# A nanobody against a DnaD domain-containing protein

The target is a DnaD domain-containing protein from Bacillales: MKENNKNRTVQGETPEERFKELHGTTIEEWHEQQFKAKTGMSSEEWYINKVKSSTPIDFIEEHYGIITEDDRKLIKDLQTMGLNDEVIYVLLDYENIFSSIGRVHLLVKEMGEHWLKENINTIEKAIAYVKEQQRKERASNASILKLDTLK

The starting nanobody, numbered sequentially along its chain: QVQLQESGGGLVQPGSSLRLSCAASGFLFALTYMHWVRQAPGKGPEWVSIILGVSGLSNYATSVKGRFSISRDNPSKTLYLQMNSLRPEDSAVYYCARGNEDATDSVESLDAVDYRGQGTQVTVSS

Backbone model:
């Protein structure tokens, strides 16, 4: 079997390598630039605008199709705790309110308390928090993330 | 906590289609590039496909281009791989994988993946 981990031309370069040589960006960067040119905003700015134009109820209805009485109580508890709706939206998007572990509402409330304590009170701070958690996960899981360990 | 749960694999004949699904949680799915990777028995892993978060733009390894289609549903945090015209060489465990947002050199490679699920088996046999 021919071993080819990437699509290589006869000259030994991948289409991605040739694209970057010709255009100065990866294909993915180029598409993000086209998205910004078309819409006037980055992907993150687009997400922020989506959150600002939505409610936590809208999130649950989009994600689950319906909203339950328990879901309404969760949103109310988070609001009463002191979180604004924009931050609640990002919190719900970060956490899954359905989980195989069966305690998602409690975990969401615990995370909401943590965000209040850390003064995570804007969409931008919430996104930054989530991105930092992803970086910490990568650092702690680096050896698990290698695909050659999938044997 | 990050979770990726693949499903939809199976045993099929050459020329068949399968649709794989992956349920995601524990990160902002809509802002995260997602990948499919695969590993056949006794072989190294192979990057298969990428899809960008908000734009939904996608790309594929040459071996599957024109036969496979990656898609996502951001509200439900679900990633899909539609596999058409399956061949015996497509037999592998398929992994849903989260992209590393800090990757700077190549995003269409195994080095751009920072988390993967447990996988779902696809076997194509006549």
């Amino acid at each position: 079997m021919k071993e080819n981990n990437k699509n290589r031309t006869v000259q030994g370069e991948t289409p991605e390598e040739r694209f970057k040589e010709l255009h100065g960006t990866t294909i993915e960067e180029w598409h993000e630039q086209q998205f910004k040119a078309k819409t006037g905003m980055s992907s993150e700015e687009w997400y922020i605008n989506k959150v600002k134009s939505s409610t936590p109820i809208d999130f649950i209805e989009e994600h689950y199709g319906i909203i339950t009485e328990d879901d309404r109580k969760l949103i109310k508890d988070l609001q009463t705790m002191g979180l604004n709706d924009e931050v609640i939206y990002v919190l719900l998007d970060y956490e899954n309110i359905f989980s195989s572990i069966g305690r998602v509402h409690l975990l969401v409330k615990e995370m909401g308390e943590h965000w209040l304590k850390e003064n995570i009170n804007t969409i931008e701070k919430a996104i930054a928090y989530v991105k930092e958690q992803q970086r910490k996960e990568r650092a702690s899981n680096a050896s698990i993330l290698k695909l050659d360990t999938l044997k | 906590q990050v979770q990726l749960q693949e499903s939809g694999g199976g045993l099929v004949q050459p020329g068949s289609s399968l649709r794989l699904s992956c349920a995601a949680s524990g990160f902002l799915f809509a802002l995260t590039y997602m990948h499919w990777v695969r590993q056949a028995p006794g072989k190294g892993p192979e990057w298969v496909s990428i899809i960008l978060g908000v734009s939904g733009l996608s790309n594929y390894a040459t071996s599957v281009k024109g036969r496979f289609s990656i898609s996502r549903d951001n509200p439900s945090k679900t990633l899909y791989l539609q596999m058409n015209s399956l061949r015996p060489e497509d037999s592998a465990v398929y992994y849903c994988a989260r992209g590393n947002e800090d990757a700077t050199d190549s995003v269409e490679s195994l080095d751009a993946v920072d988390y993967r699920g447990q996988g779902t088996q696809v076997t194509v046999s006549s």

All structures and outcomes described here are computed by a structural model, so they are plausible predictions that no measurement has confirmed.

## Around the three binding loops

The first variant pairs E101T/L110I in the nanobody's CDR3, and computed binding goes down. E101 forms a salt bridge with target R135, whereas the neutral threonine only grazes target E28, and the nanobody shifts on the target. Position 110 has no lasting contact as either leucine or isoleucine. The lost charge pair is a likely cause, though the two substitutions are not separated. The starting design remains the baseline, the best design so far, on which each new variant is built.

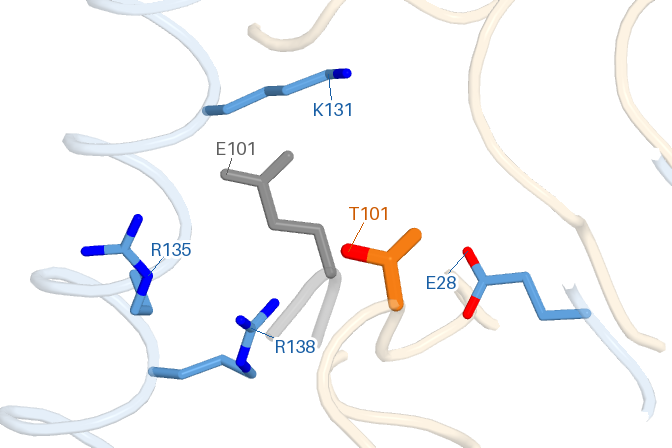
E101T with target E28, K131, R135 and R138, showing the old side chain in gray, the new one in orange and target residues in blue. Throughout, dashed lines are the polar contacts of just the one model drawn; the description keeps to bonds found in a majority of the models.

With V54M in CDR2, computed binding falls sharply. The valine rests against target F35, S43 and W46, a largely aromatic surface, and with methionine the model finds no reliable way to place the nanobody. Both side chains are hydrophobic, so the difficulty is probably shape: a site that suits a short, branched residue may have no room for a longer one. V54 stays.

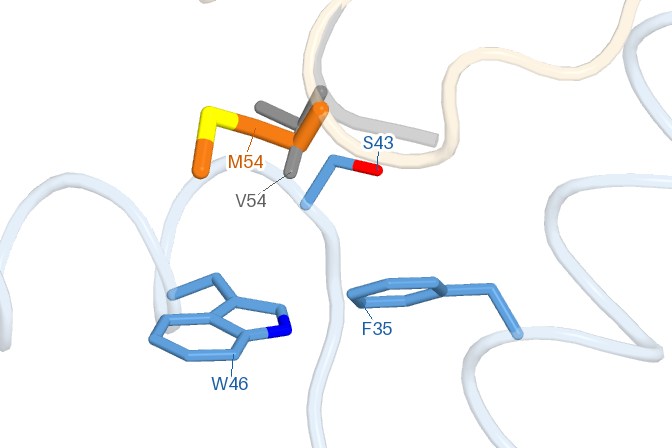
V54M beside target F35, S43 and W46.

Y33N in CDR1 leaves computed binding about level. The tyrosine only brushes target E32, and the smaller asparagine has no steady partner. Elsewhere, binder A30 gains a contact with target Y47 while binder P45 loses one with target L147. The ring appears to contribute little in this design, and the substitution is not carried forward.

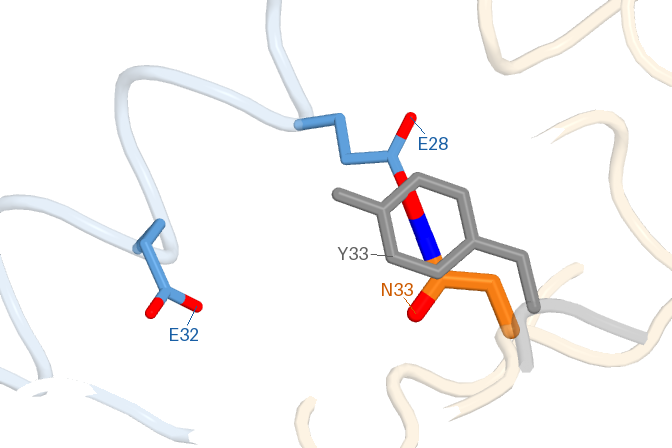
Y33N with target E28 and E32.

Computed binding is also essentially unchanged by N59K in CDR2. The asparagine makes no stable contact, while the longer lysine lies against target F19 and W30. The nanobody shifts, bringing its L52 and L57 onto target W30 but giving up contacts with target E28, H31 and Q134. Gains and losses seem to cancel, and the baseline keeps N59.

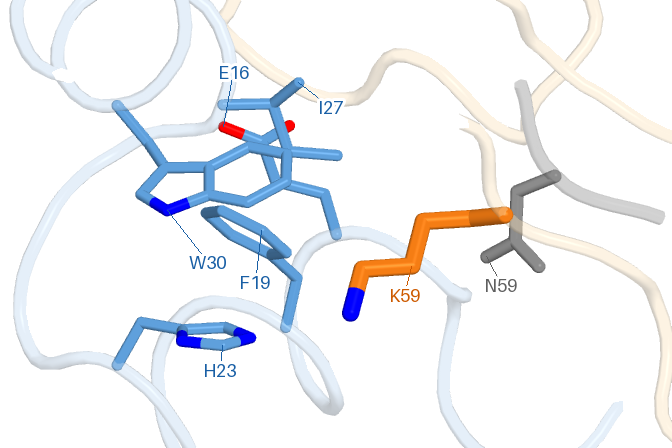
N59K among target E16, F19, H23, I27 and W30.

L31T/D105N, which alters CDR1 and CDR3 together, sends computed binding far down. L31 sits against target S43, Y47 and I127, whereas D105 only skims target K20 and T26. The variant has no dependable bound structure. Putting a small polar residue on a mostly nonpolar surface is the more obvious suspect, but a cost from removing the aspartate's charge cannot be excluded. Neither substitution is kept.

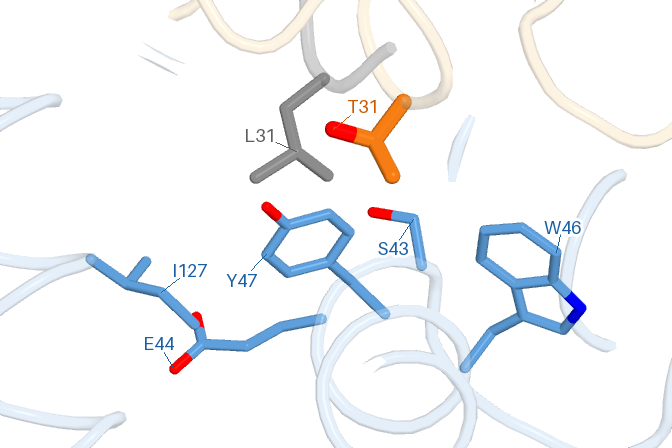
L31T with target S43, E44, W46, Y47 and I127.

## CDR3 and the target's arginines

D102N on its own lowers computed binding steeply. The aspartate forms salt bridges with both R135 and R138, about a turn apart on a target helix, and without it the model cannot settle on a complex. Asparagine has nearly the same size and can still form hydrogen bonds, which points to the negative charge as the property that matters. D102 is retained.

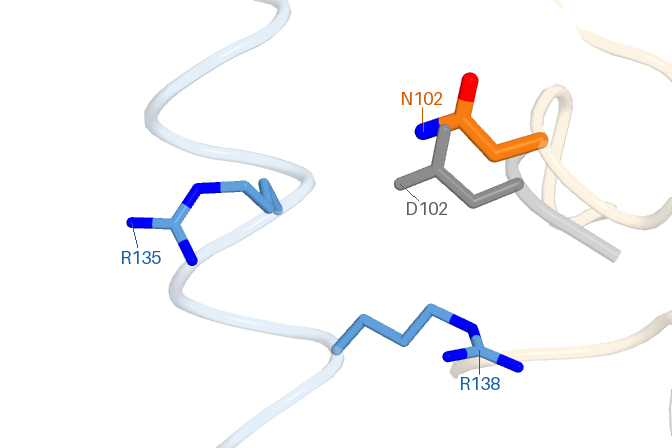
D102N with target R135 and R138.

At the neighboring position, E101D makes no appreciable difference to computed binding. The shorter acid trades a salt bridge with target R135 for one with R138, and binder P45 loses touch with target L147. Set beside E101T/L110I, this suggests that an acid of either length can find a partner on this basic surface. The baseline keeps its glutamate.

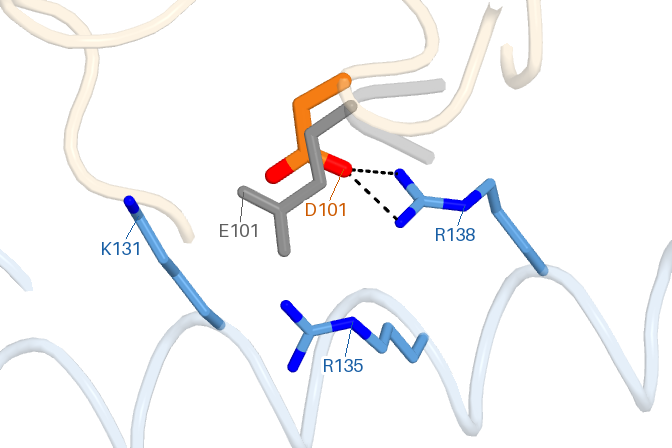
E101D near target K131, R135 and R138.

## CDR2 and the helix around target H31

Computed binding goes up with L52Y. The leucine lies against target E28, while the tyrosine meets target H31, a turn further along the helix. An aromatic ring offers a broad, flat face to a histidine, plausibly a better match than an aliphatic side chain beside a glutamate. Y52 becomes part of the baseline.

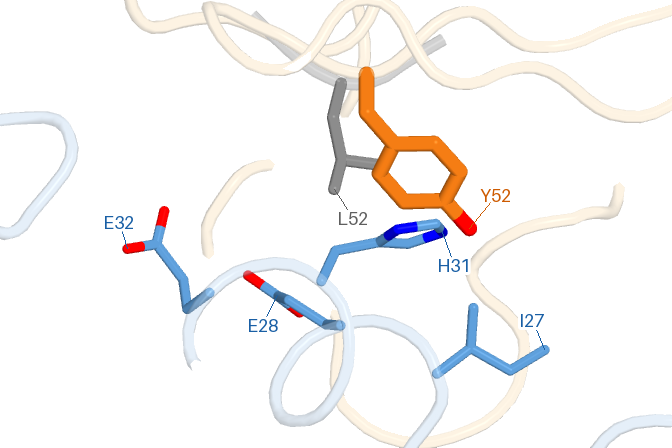
L52Y with target I27, E28, H31 and E32.

On that background, L57G raises computed binding further. The leucine contacts target H31, which the glycine hardly reaches, but the backbone of binder G56 now forms a hydrogen bond to that histidine. Farther away, binder Y115 gains a contact with target N141. Removing the side chain may relieve crowding near H31 or let the loop bend into a more suitable shape. The baseline now carries L52Y/L57G.

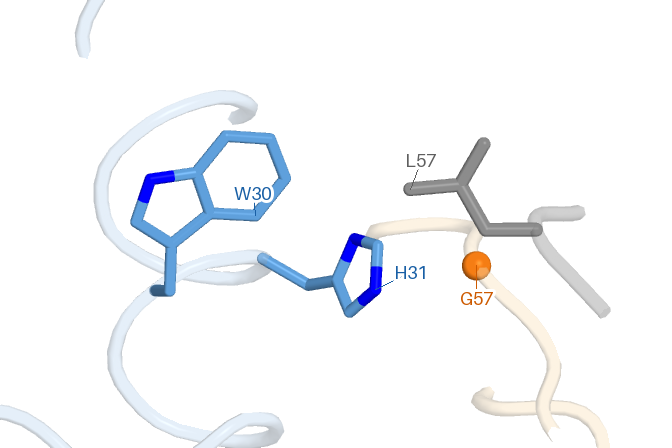
L57G beside target W30 and H31.

## Side chains and backbone across the loops

The pair L31W/E101M brings a large drop in computed binding. In the baseline, L31 touches target S43 and Y47, and E101 lies along target K131 while pairing with R135. No trustworthy complex emerges for the variant. Tryptophan may be too bulky for the leucine's site, and methionine cannot form the salt bridge, so either or both could be responsible. The pair is set aside.

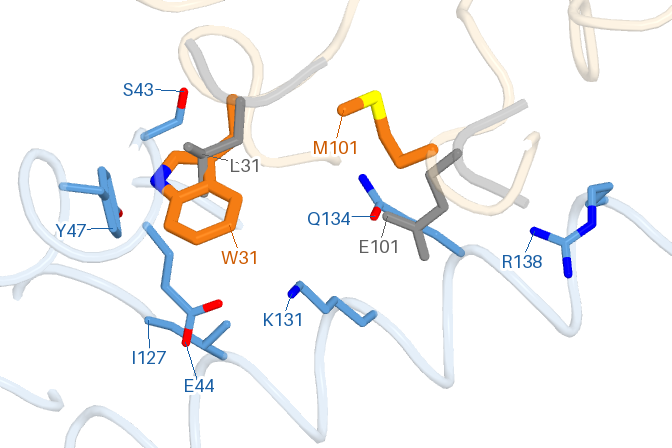
L31W/E101M with target residues including S43, Y47, K131 and R138.

Y115M, at the end of CDR3, holds computed binding roughly steady. The tyrosine's contact with target N141 gives way to a methionine contact with target I144. One modest contact apparently stands in for another, which suggests that this position has no strict need for a ring. Y115 remains in the baseline.

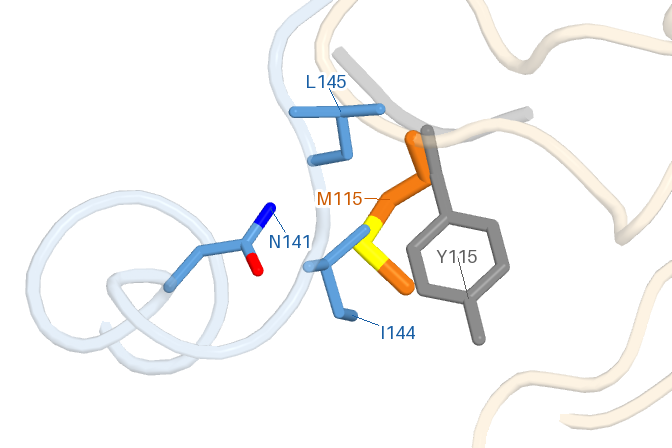
Y115M with target N141, I144 and L145.

After V107R in CDR3, computed binding stays about where it was. Like the valine, the arginine rests on target E28, and it adds a salt bridge to that residue. Binder G99 and D114 gain hydrogen bonds to target Q134, while binder F27 loses its contact there. A new charge pair need not give a net gain, perhaps because stripping water from the charges and ordering a long side chain offset the attraction. The arginine is not adopted.

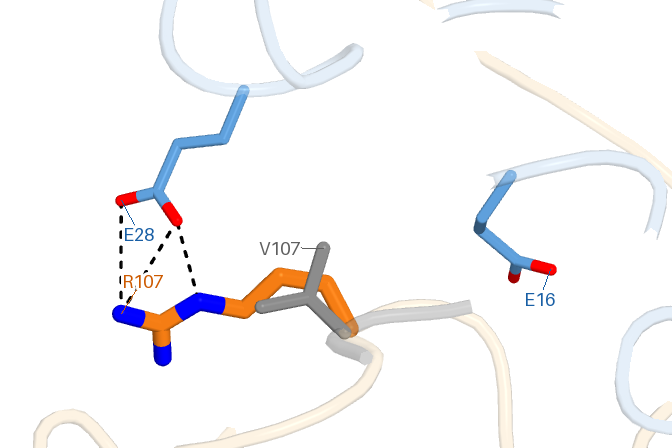
V107R with target E16 and E28.

Back in CDR2, G57P lowers computed binding. Proline restores side-chain contact with target H31, but the hydrogen bond from the binder's G56 backbone to H31 disappears, as does the contact of binder Y115 with target N141. New interactions of binder S25 with target N96 and binder V113 with target L145 do not make up the difference. Leucine and proline both lean on H31 and both fare worse than glycine, so free space or backbone flexibility seems more useful here than direct contact. G57 stays.

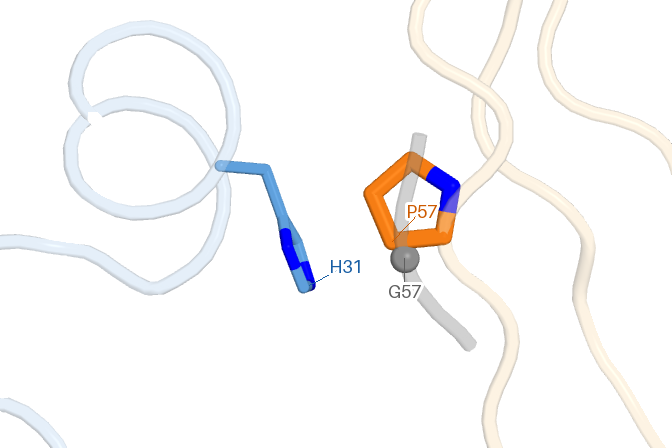
G57P next to target H31.

F27R in CDR1 takes computed binding a long way down. The phenylalanine contacts target Q134, whereas the arginine lies against target Y94 and forms a salt bridge with E137. The nanobody shifts, its L28 loses target Y94 and I127, and its Y33 loses a hydrogen bond to target E28. Other variants shed the contact between F27 and Q134 without harm, so the disturbed hydrophobic packing of L28 is the likelier cause. The baseline keeps F27.

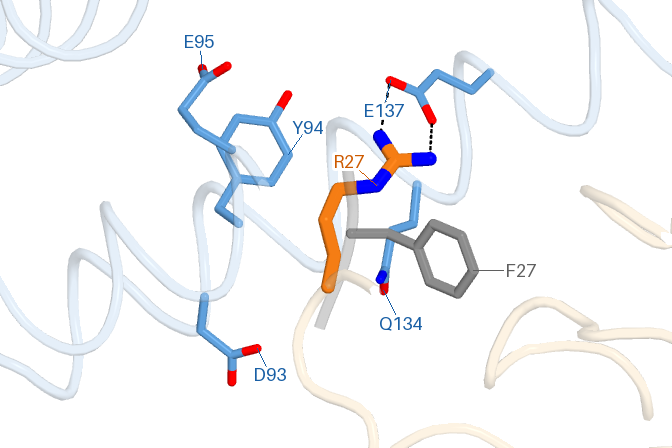
F27R among target D93, Y94, E95, Q134 and E137.

With V107S/A112G in CDR3, computed binding goes up. Serine keeps the valine's contact with target E28 and adds hydrogen bonds to it through both side chain and backbone. Binder D105 also settles against target T26 and makes a backbone hydrogen bond to E28, although this brings like charges together. Meanwhile binder E108 moves away from the like charge of target E16, and the interactions of binder F27 with target Q134 and binder Y33 with target E28 are lost.

A small hydrogen-bond donor is a reasonable match for this acidic patch. Position 112 has no steady contact before or after, but glycine could help the loop rearrange, so the gain belongs to the pair. Both substitutions join the baseline.

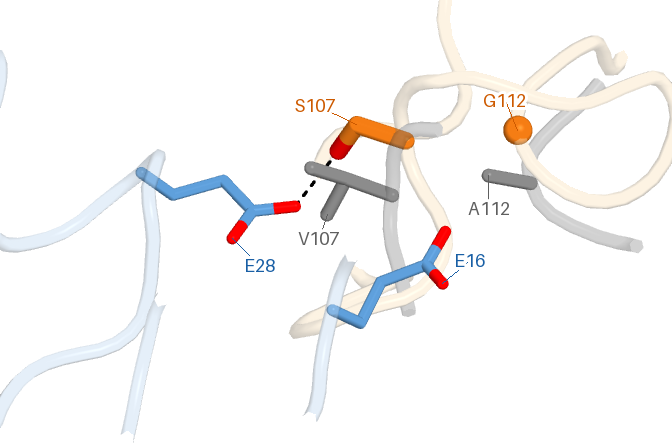
V107S/A112G with target E16 and E28.

## The surface around target S43, Y47 and Y94

G53P in CDR2 has little effect on computed binding. The glycine has no stable partner, and the proline just reaches target S43. Binder S55 loses its contact with target F35, and binder R98 comes close to the similarly charged target R138. The loop seems to tolerate a rigid residue here better than at position 57, but it gains nothing, and G53 is kept.

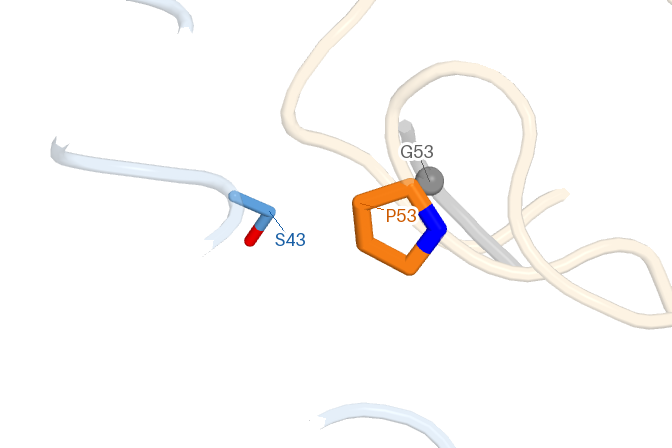
G53P near target S43.

Computed binding drops heavily with L28M in CDR1. The leucine nestles among target Y47, V90, D93, Y94, I127 and V130, a mostly hydrophobic pocket formed by several helices. With methionine, the model gives no convincing bound arrangement. As at position 54, hydrophobicity alone appears insufficient, and the pocket probably prefers the branched shape of leucine to a longer, more flexible chain. L28 stays.

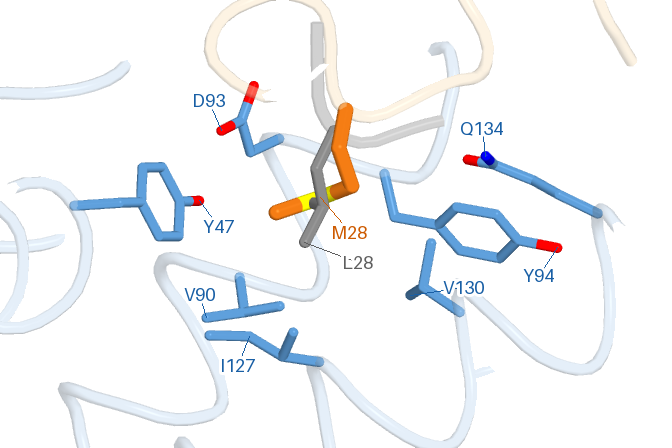
L28M with target Y47, V90, D93, Y94, I127 and V130.

L31R likewise drives computed binding far down. The leucine contacts target S43 and Y47, and the arginine variant cannot be placed with any certainty. A long, charged side chain probably fits poorly against this surface. Because the substitution is made alone, it shows that position 31 is sensitive in its own right, and makes it more plausible that threonine and tryptophan contributed to the earlier losses. The baseline is unchanged.

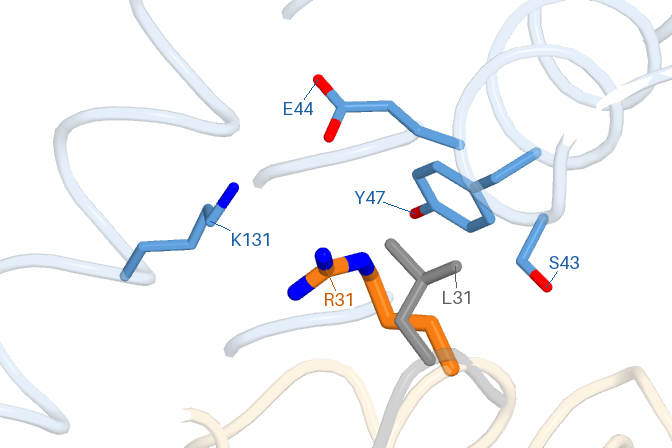
L31R with target S43, E44, Y47 and K131.

## The interface as a whole

The best design carries L52Y/L57G/V107S/A112G. Its computed binding is far above that of the starting nanobody, and its interface is predicted with confidence.

Its sequence is: QVQLQESGGGLVQPGSSLRLSCAASGFLFALTYMHWVRQAPGKGPEWVSIIYGVSGGSNYATSVKGRFSISRDNPSKTLYLQMNSLRPEDSAVYYCARGNEDATDSSESLDGVDYRGQGTQVTVSS

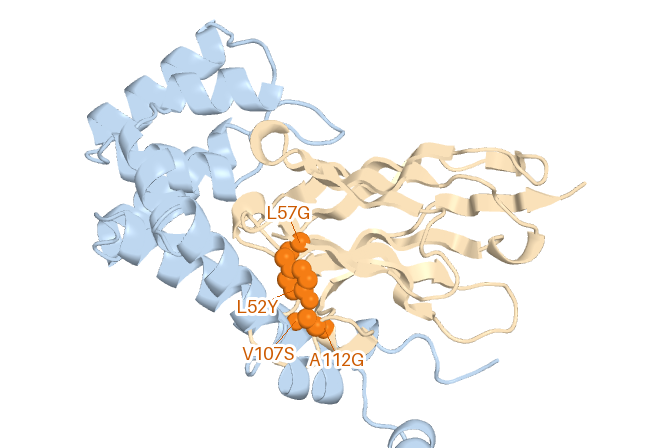
The final complex, with the target in pale blue, the nanobody in pale orange and the side chains that differ from the start as orange spheres.

The predictions favor a binder that holds the target's nonpolar surfaces with compact, branched side chains. Binder L28 fills the pocket lined by target Y47, V90, Y94, I127 and V130, binder L31 covers target S43 and Y47, and binder V54 meets target F35 and W46. Phenylalanine is preferred to arginine at binder position 27, possibly because it leaves L28 seated.

Toward target R135 and R138, the predictions favor negative charge, most clearly at binder D102, with D114 also pairing with R138. Either acid serves at binder position 101, although E101 in the final design lies against target K131 without a salt bridge. Near target H31, the preferred combination is an aromatic ring at binder position 52 and glycine at 57. At target E28, it is a small hydrogen-bonding serine at binder position 107, tested only together with glycine at 112.

The binder changes to avoid, by these predictions, are methionine at 28 or 54, arginine at 27 or 31, loss of the charge at 102, and leucine or proline at 57. An added salt bridge or packing contact is no guarantee of better computed binding, especially if it disturbs the hydrophobic contacts of CDR1.